Researcher: This site on the bacterial acyl-CoA thioesterase YigI mixes hydrophobic strand residues with charged side chains and a loop. How does a helical minibinder cover a greasy surface while satisfying the polar groups around it?

The target sequence is: MSETQRHVQPRIASSFKRQRIMDTLGAELVEADAGVVSIRLPFNRSHSQQDGYVHAGIISTIADSACGYAALTLLPESKEVLSIEFKINLLAPAKGEAFVARAEVVRQGRTISVCRAEVDARDGGTETLIATMTATIFAVDKKG

The starting binder, of 90 residues, is: SLQDLKDAIQEILRYLKEQAKEAGDKELSATHEAEQDGDDIYVDIVIKYGKDSVIGLIERRIETLEAIFAVFAQDEGVTIYVEIIVIDLN

The two are predicted to dock like this:
Amino acid sequence: MSETQRHVQPRIASSFKRQRIMDTLGAELVEADAGVVSIRLPFNRSHSQQDGYVHAGIISTIADSACGYAALTLLPESKEVLSIEFKINLLAPAKGEAFVARAEVVRQGRTISVCRAEVDARDGGTETLIATMTATIFAVDKKG
Amino acid sequence: SLQDLKDAIQEILRYLKEQAKEAGDKELSATHEAEQDGDDIYVDIVIKYGKDSVIGLIERRIETLEAIFAVFAQDEGVTIYVEIIVIDLN
Repeated sequence: MSETQRHVQPRIASSFKRQRIMDTLGAELVEADAGVVSIRLPFNRSHSQQDGYVHAGIISTIADSACGYAALTLLPESKEVLSIEFKINLLAPAKGEAFVARAEVVRQGRTISVCRAEVDARDGGTETLIATMTATIFAVDKKG
Repeated sequence: SLQDLKDAIQEILRYLKEQAKEAGDKELSATHEAEQDGDDIYVDIVIKYGKDSVIGLIERRIETLEAIFAVFAQDEGVTIYVEIIVIDLN
């Protein structure tokens, strides 16, 4: 009974479903617990830039959301998160059948979390690191 | 709250110190004070560094702090007045 070892906190799942951009992209929430979040994006030609690779903005979208949710998994239900800044390094062309952004909390403070994400392109059995992100996430009180 | 802002500042300054240490500046120090008078908050930050190699890191963390101040000010309905002093220890 351990096929659920990749848990998704209900509040993260609910928030992810409300992000309409994730529906547009066809992105999937794979795990979201204990300071770790993974978002999977199947390849879709409509996401491609002029050379057929997935646009850097699309890769940034899944990495940023993964970072914010990673911080949120460690915060009380009374809190929400805002991305303050992120820096993405684009290391290789976004070429593959699917892309997975995996984020983790690197430093947790009471109001500031620093998160890091890696984005891997998957093609057959091969994974290639195509991007890294560092993000600063600010915890705020829910407004309703 | 003012304490939330102070905690955020402290976390960013601690992050800066760790990044500086990894970049070879073990002498970098950073302190802050913050006081509130009604809807006005006054923040003073002093950063002292020993290696020119960390100037870019300091600049980036100052940009991070400025973003935090903007978000906090809007969220709390306050004005934040900031003075940041950067001192070369050489």

Modeller: We can compare each mutant with the reference, meaning the best design so far. All structures and binding effects here come from computation, not measurement.

Researcher: Take E11->D in the binder's first helix. E11 rests against target G109 and I112.

Modeller: Predicted affinity increases, and this becomes the reference. D11 keeps those contacts and hydrogen bonds to the backbone of target R110, T111 and I112, and to the T111 side chain. The shorter acid probably fits the loop better. Elsewhere, binder A8 gains contact with target F138, while binder D4 loses its salt bridge to target R110.

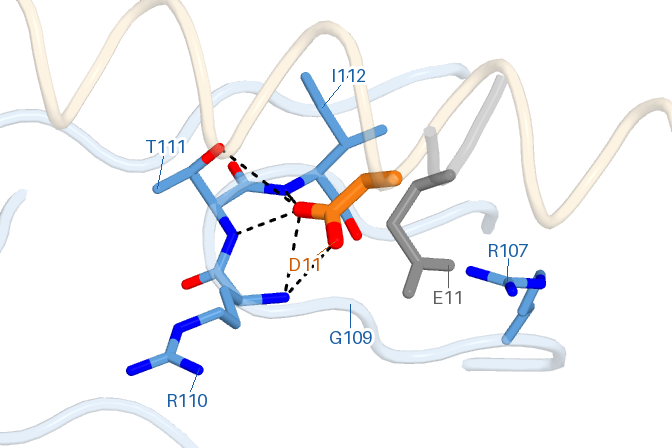
E11->D, with the old side chain gray, the new one orange, and target R107 and G109 to I112 blue. Throughout, dashed lines are the polar contacts of just the one model drawn; the discussion ignores those that don't recur across predictions.

Researcher: Binder D7 forms a salt bridge with target R110. What does D7->H do?

Modeller: Predicted affinity is about the same, so D7 stays. Histidine lies against R110 without the salt bridge, and that packing may make up for it.

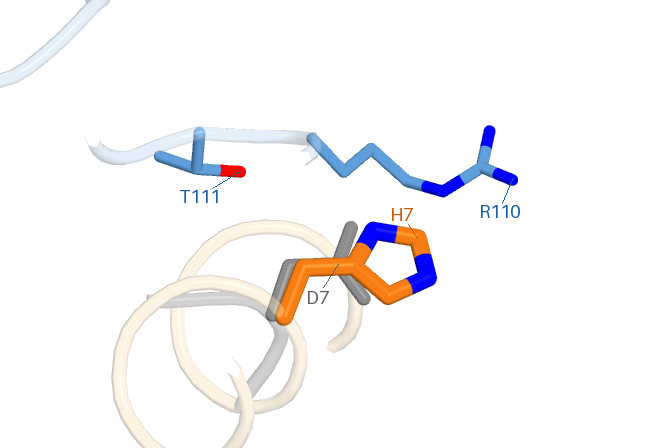
D7->H beside target R110 and T111.

Researcher: And R14->D? Binder R14 only grazes target R107.

Modeller: The swap increases predicted affinity and is kept. D14 also makes little contact, and binder D11 loses its bond to the side chain of target T111, so contacts don't explain the gain. Replacing a positive charge with a negative one near R107 may help at a distance.

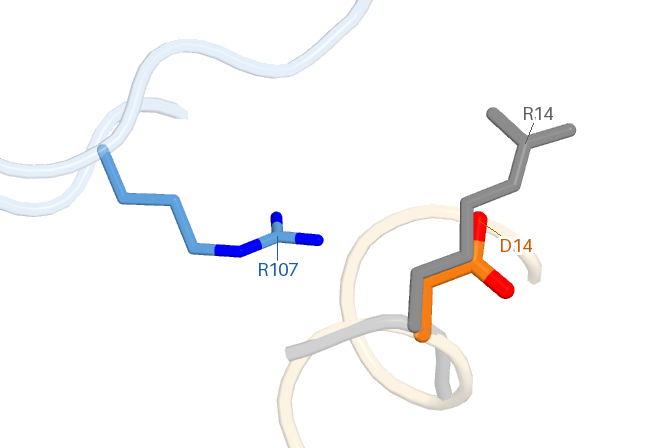
R14->D near target R107.

Researcher: In the second helix, binder T64 touches target E85 and hydrogen bonds to it. What about T64->N?

Modeller: Predicted affinity decreases sharply. Asparagine keeps the hydrogen bond but not the packing, and binder V71 loses contact with target I84. Threonine's branched shape seems to matter here.

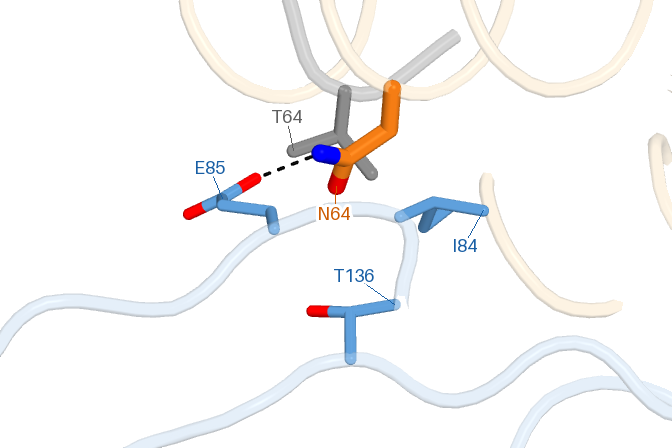
T64->N with target I84, E85 and T136.

Researcher: Further along that helix, D75 pairs with target K143. How does D75->L fare?

Modeller: It becomes the reference, because predicted affinity increases. Leucine gives up the salt bridge and settles against target V140, suggesting that hydrophobic contact is worth more at this spot.

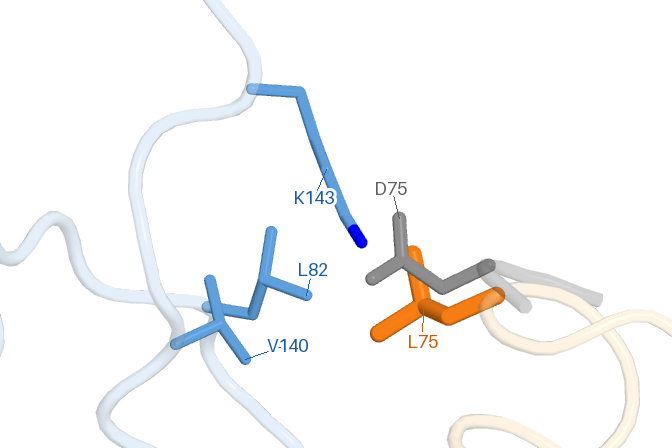
D75->L with target L82, V140 and K143.

Researcher: E18->D shortens a first-helix acid that pairs with target R107.

Modeller: Predicted affinity hardly moves, and E18 stays. Aspartate makes the same salt bridge, so either length appears workable.

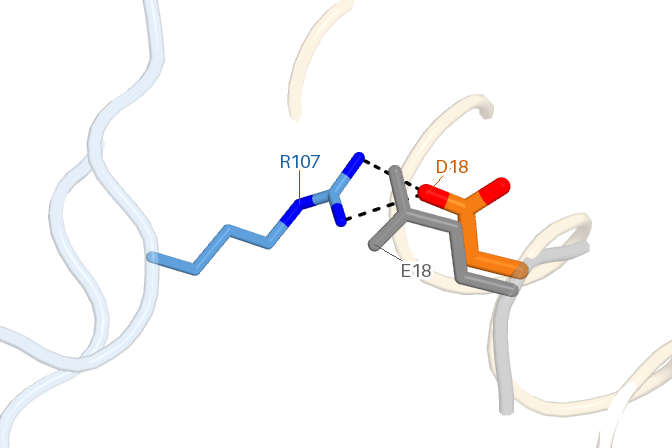
E18->D beside target R107.

Researcher: Binder R61, in the second helix, forms a salt bridge with target E85. What follows from R61->Y?

Modeller: A large decrease in predicted affinity. Tyrosine finds no lasting partner on the target. Binder Y15 gains contacts with target G109 and I112, but these apparently cannot replace the charge pair.

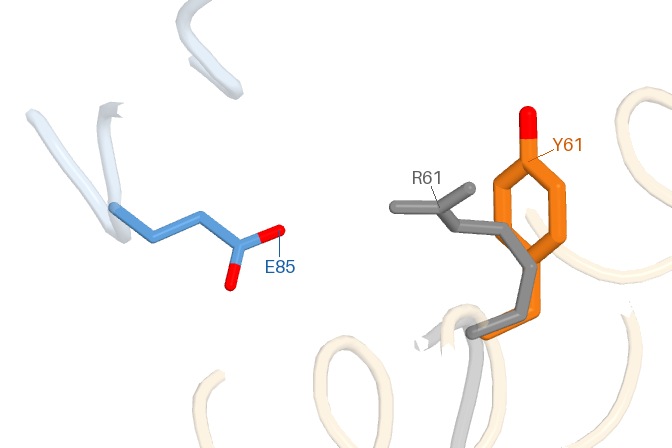
R61->Y with target E85.

Researcher: What if binder D7, which lies against target R110 and pairs with its charge, takes the swap D7->Q?

Modeller: Predicted affinity decreases. Glutamine touches target R110 and T111 without a salt bridge, and binder A8 loses its backbone hydrogen bond to T111. Histidine gives up the same bridge at no clear cost, so the disturbance at A8 is the likelier cause.

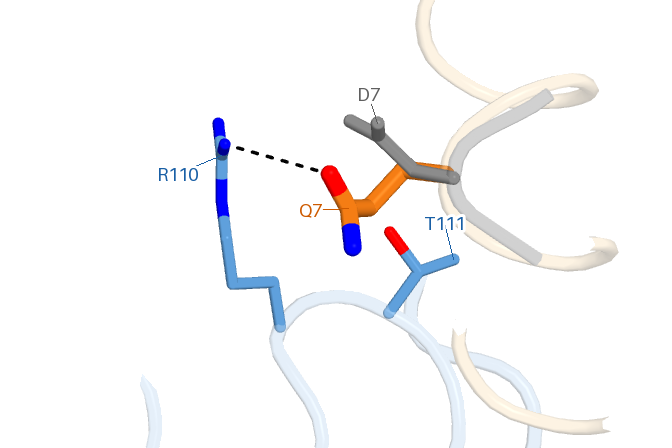
D7->Q beside target R110 and T111.

Researcher: Besides that backbone bond, binder A8 nestles against target I112 and F138. What about A8->G?

Modeller: This mutant shows a decrease in predicted affinity. The backbone bond survives, but both hydrophobic contacts go. The missing methyl probably leaves a gap, and glycine may also loosen the helix.

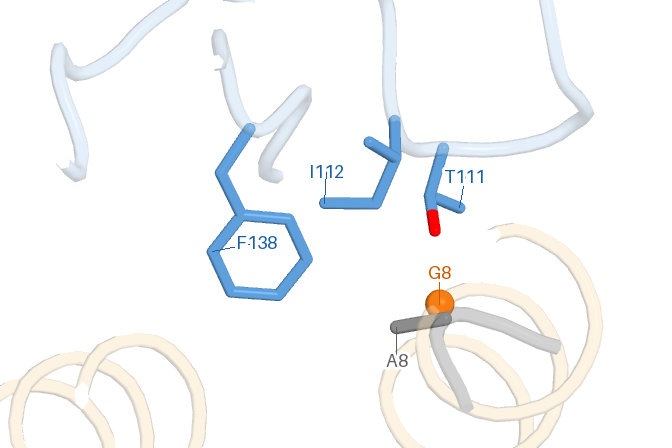
A8->G with target T111, I112 and F138.

Researcher: R61->H puts histidine where the binder's arginine pairs with target E85.

Modeller: Predicted affinity decreases. Histidine holds no steady contact, and is presumably too short and too seldom charged to pair with E85.

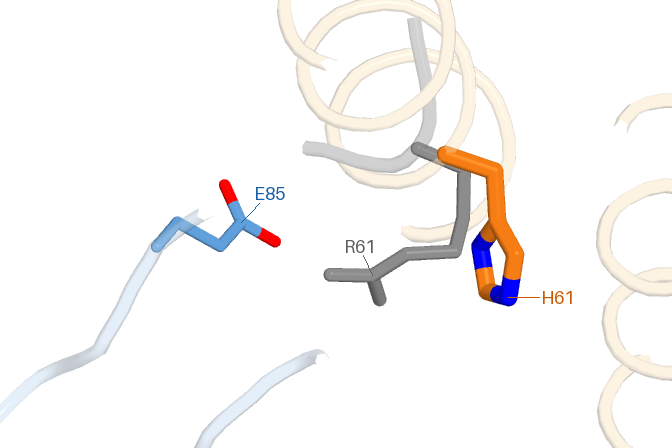
R61->H with target E85.

Researcher: Binder D14 scarcely reaches target R107. What happens with D14->E?

Modeller: Predicted affinity is essentially unchanged, so D14 remains. Glutamate also just brushes R107, which fits the idea that charge counts for more than length here.

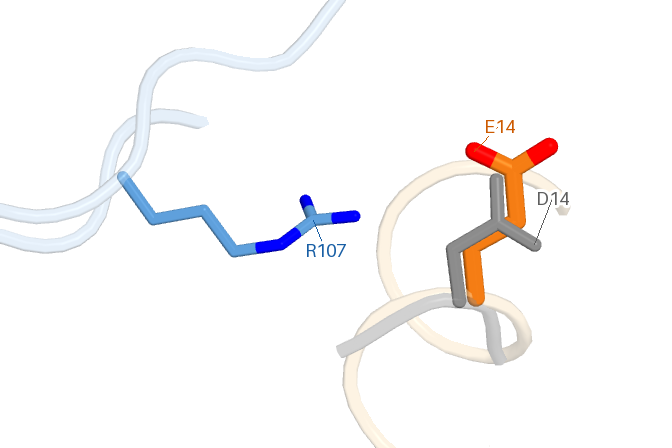
D14->E near target R107.

Researcher: A8->L enlarges the binder side chain facing target I112 and F138.

Modeller: Predicted affinity decreases steeply. No reliable bound arrangement emerges, so there are no contacts to interpret. Leucine may simply be too big for the space.

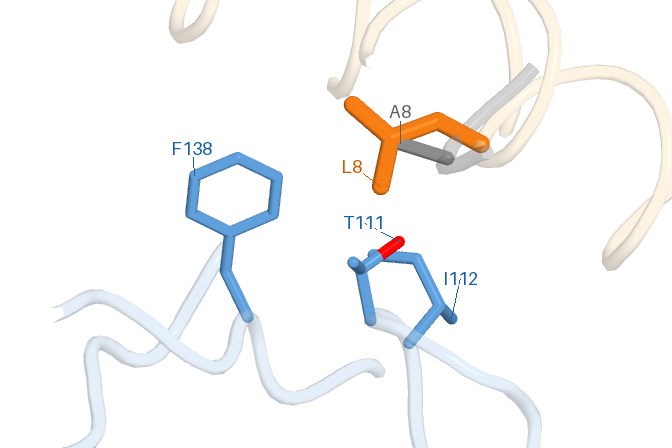
A8->L with target T111, I112 and F138.

Researcher: And A8->Y, putting a ring where the alanine meets those same target residues?

Modeller: Here too the decrease in predicted affinity is large. Tyrosine touches target T111, I112 and F138, but the backbone hydrogen bond to T111 is gone. Its bulk probably keeps the helix from sitting close.

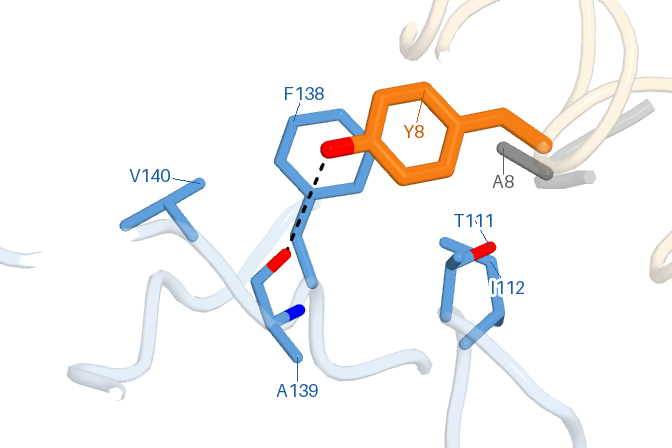
A8->Y with target T111, I112 and F138 to V140.

Researcher: E18->Q neutralizes the binder acid that forms a salt bridge with target R107.

Modeller: Predicted affinity holds about level, and the reference keeps E18. Glutamine hydrogen bonds to R107, so a neutral polar partner seems sufficient.

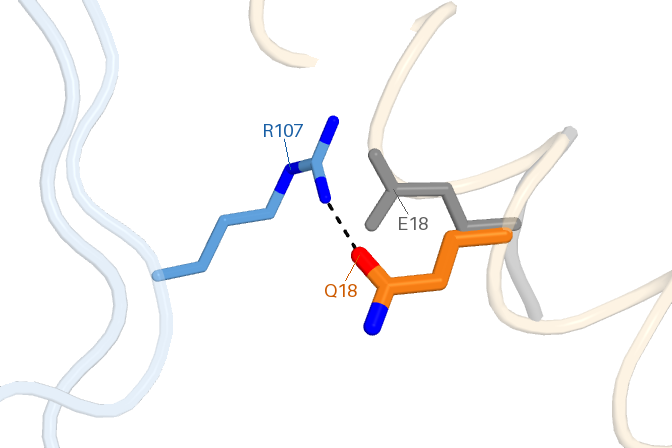
E18->Q beside target R107.

Researcher: Early in the binder's first helix, D4 now sits near target D141, another acid. What does D4->H do?

Modeller: Predicted affinity increases, and the swap joins the reference. Histidine lies against target T111, F138 and V140 and hydrogen bonds to the backbone of target A139. Binder D11 also regains its bond to the T111 side chain. Both the new contacts and relief from charge repulsion plausibly contribute.

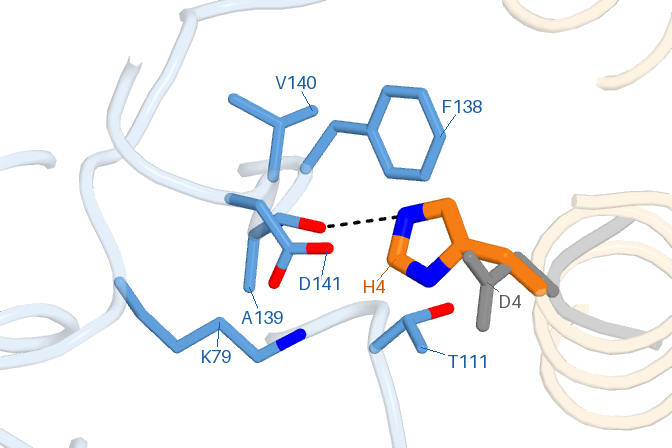
D4->H with target K79, T111 and F138 to D141.

Researcher: What about R61->Q, with an amide replacing the binder arginine that pairs with target E85?

Modeller: That decreases predicted affinity. Glutamine makes no stable contact, and binder T64 loses its hold on E85 as well. Every replacement tried at position 61 loses the salt bridge and fares worse, which points to a need for a long, positive side chain.

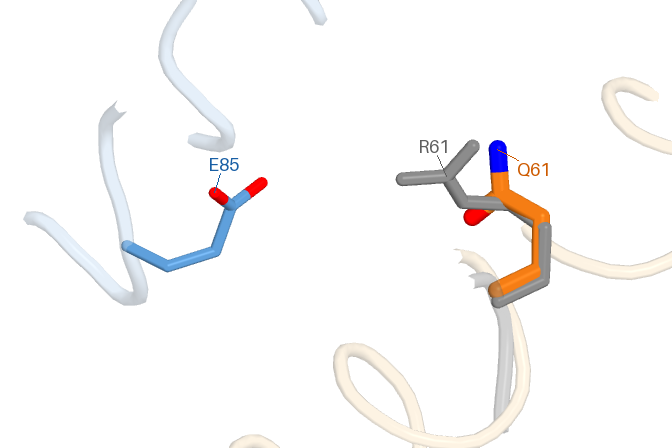
R61->Q with target E85.

Researcher: Which design comes out best overall?

Modeller: The one carrying E11->D, R14->D, D75->L and D4->H. Its predicted affinity is far above that of the start, and its interface is modelled with confidence.

Its sequence is: SLQHLKDAIQDILDYLKEQAKEAGDKELSATHEAEQDGDDIYVDIVIKYGKDSVIGLIERRIETLEAIFAVFAQLEGVTIYVEIIVIDLN

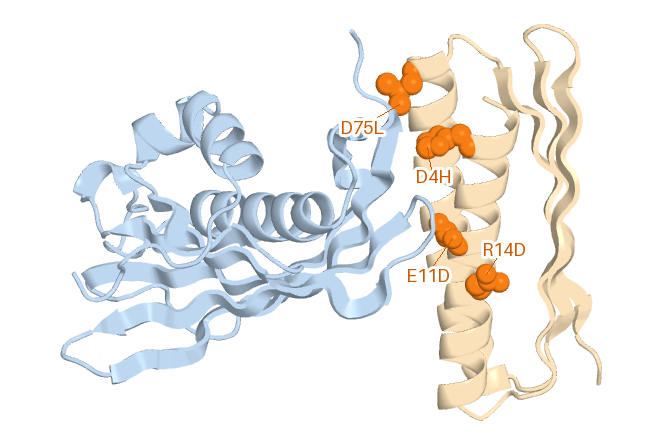
The final complex, with the target pale blue, the binder pale orange and the side chains that differ from the start as orange spheres.

Researcher: So what does this target want from a binder?

Modeller: On the binder's first helix, the predictions favor a short acid at 11 to bond with the backbone of target R110 to I112, alanine at 8 against target I112 and F138, and histidine at 4 beside target F138 and V140. Near target R107, they prefer either acid to arginine at binder position 14, and accept an acid or glutamine at 18. Position 7 takes aspartate or histidine.

On the second helix, they favor arginine at 61 and threonine at 64 facing target E85, with leucine at 75 against target L82 and V140. Binder I12, Y15, I68 and V71 cover the hydrophobic strand surface, though no swap tests them.

The predictions argue against glycine or bulky residues at binder position 8, glutamine at 7, asparagine at 64, an acid next to target D141, and giving up the salt bridge to target E85.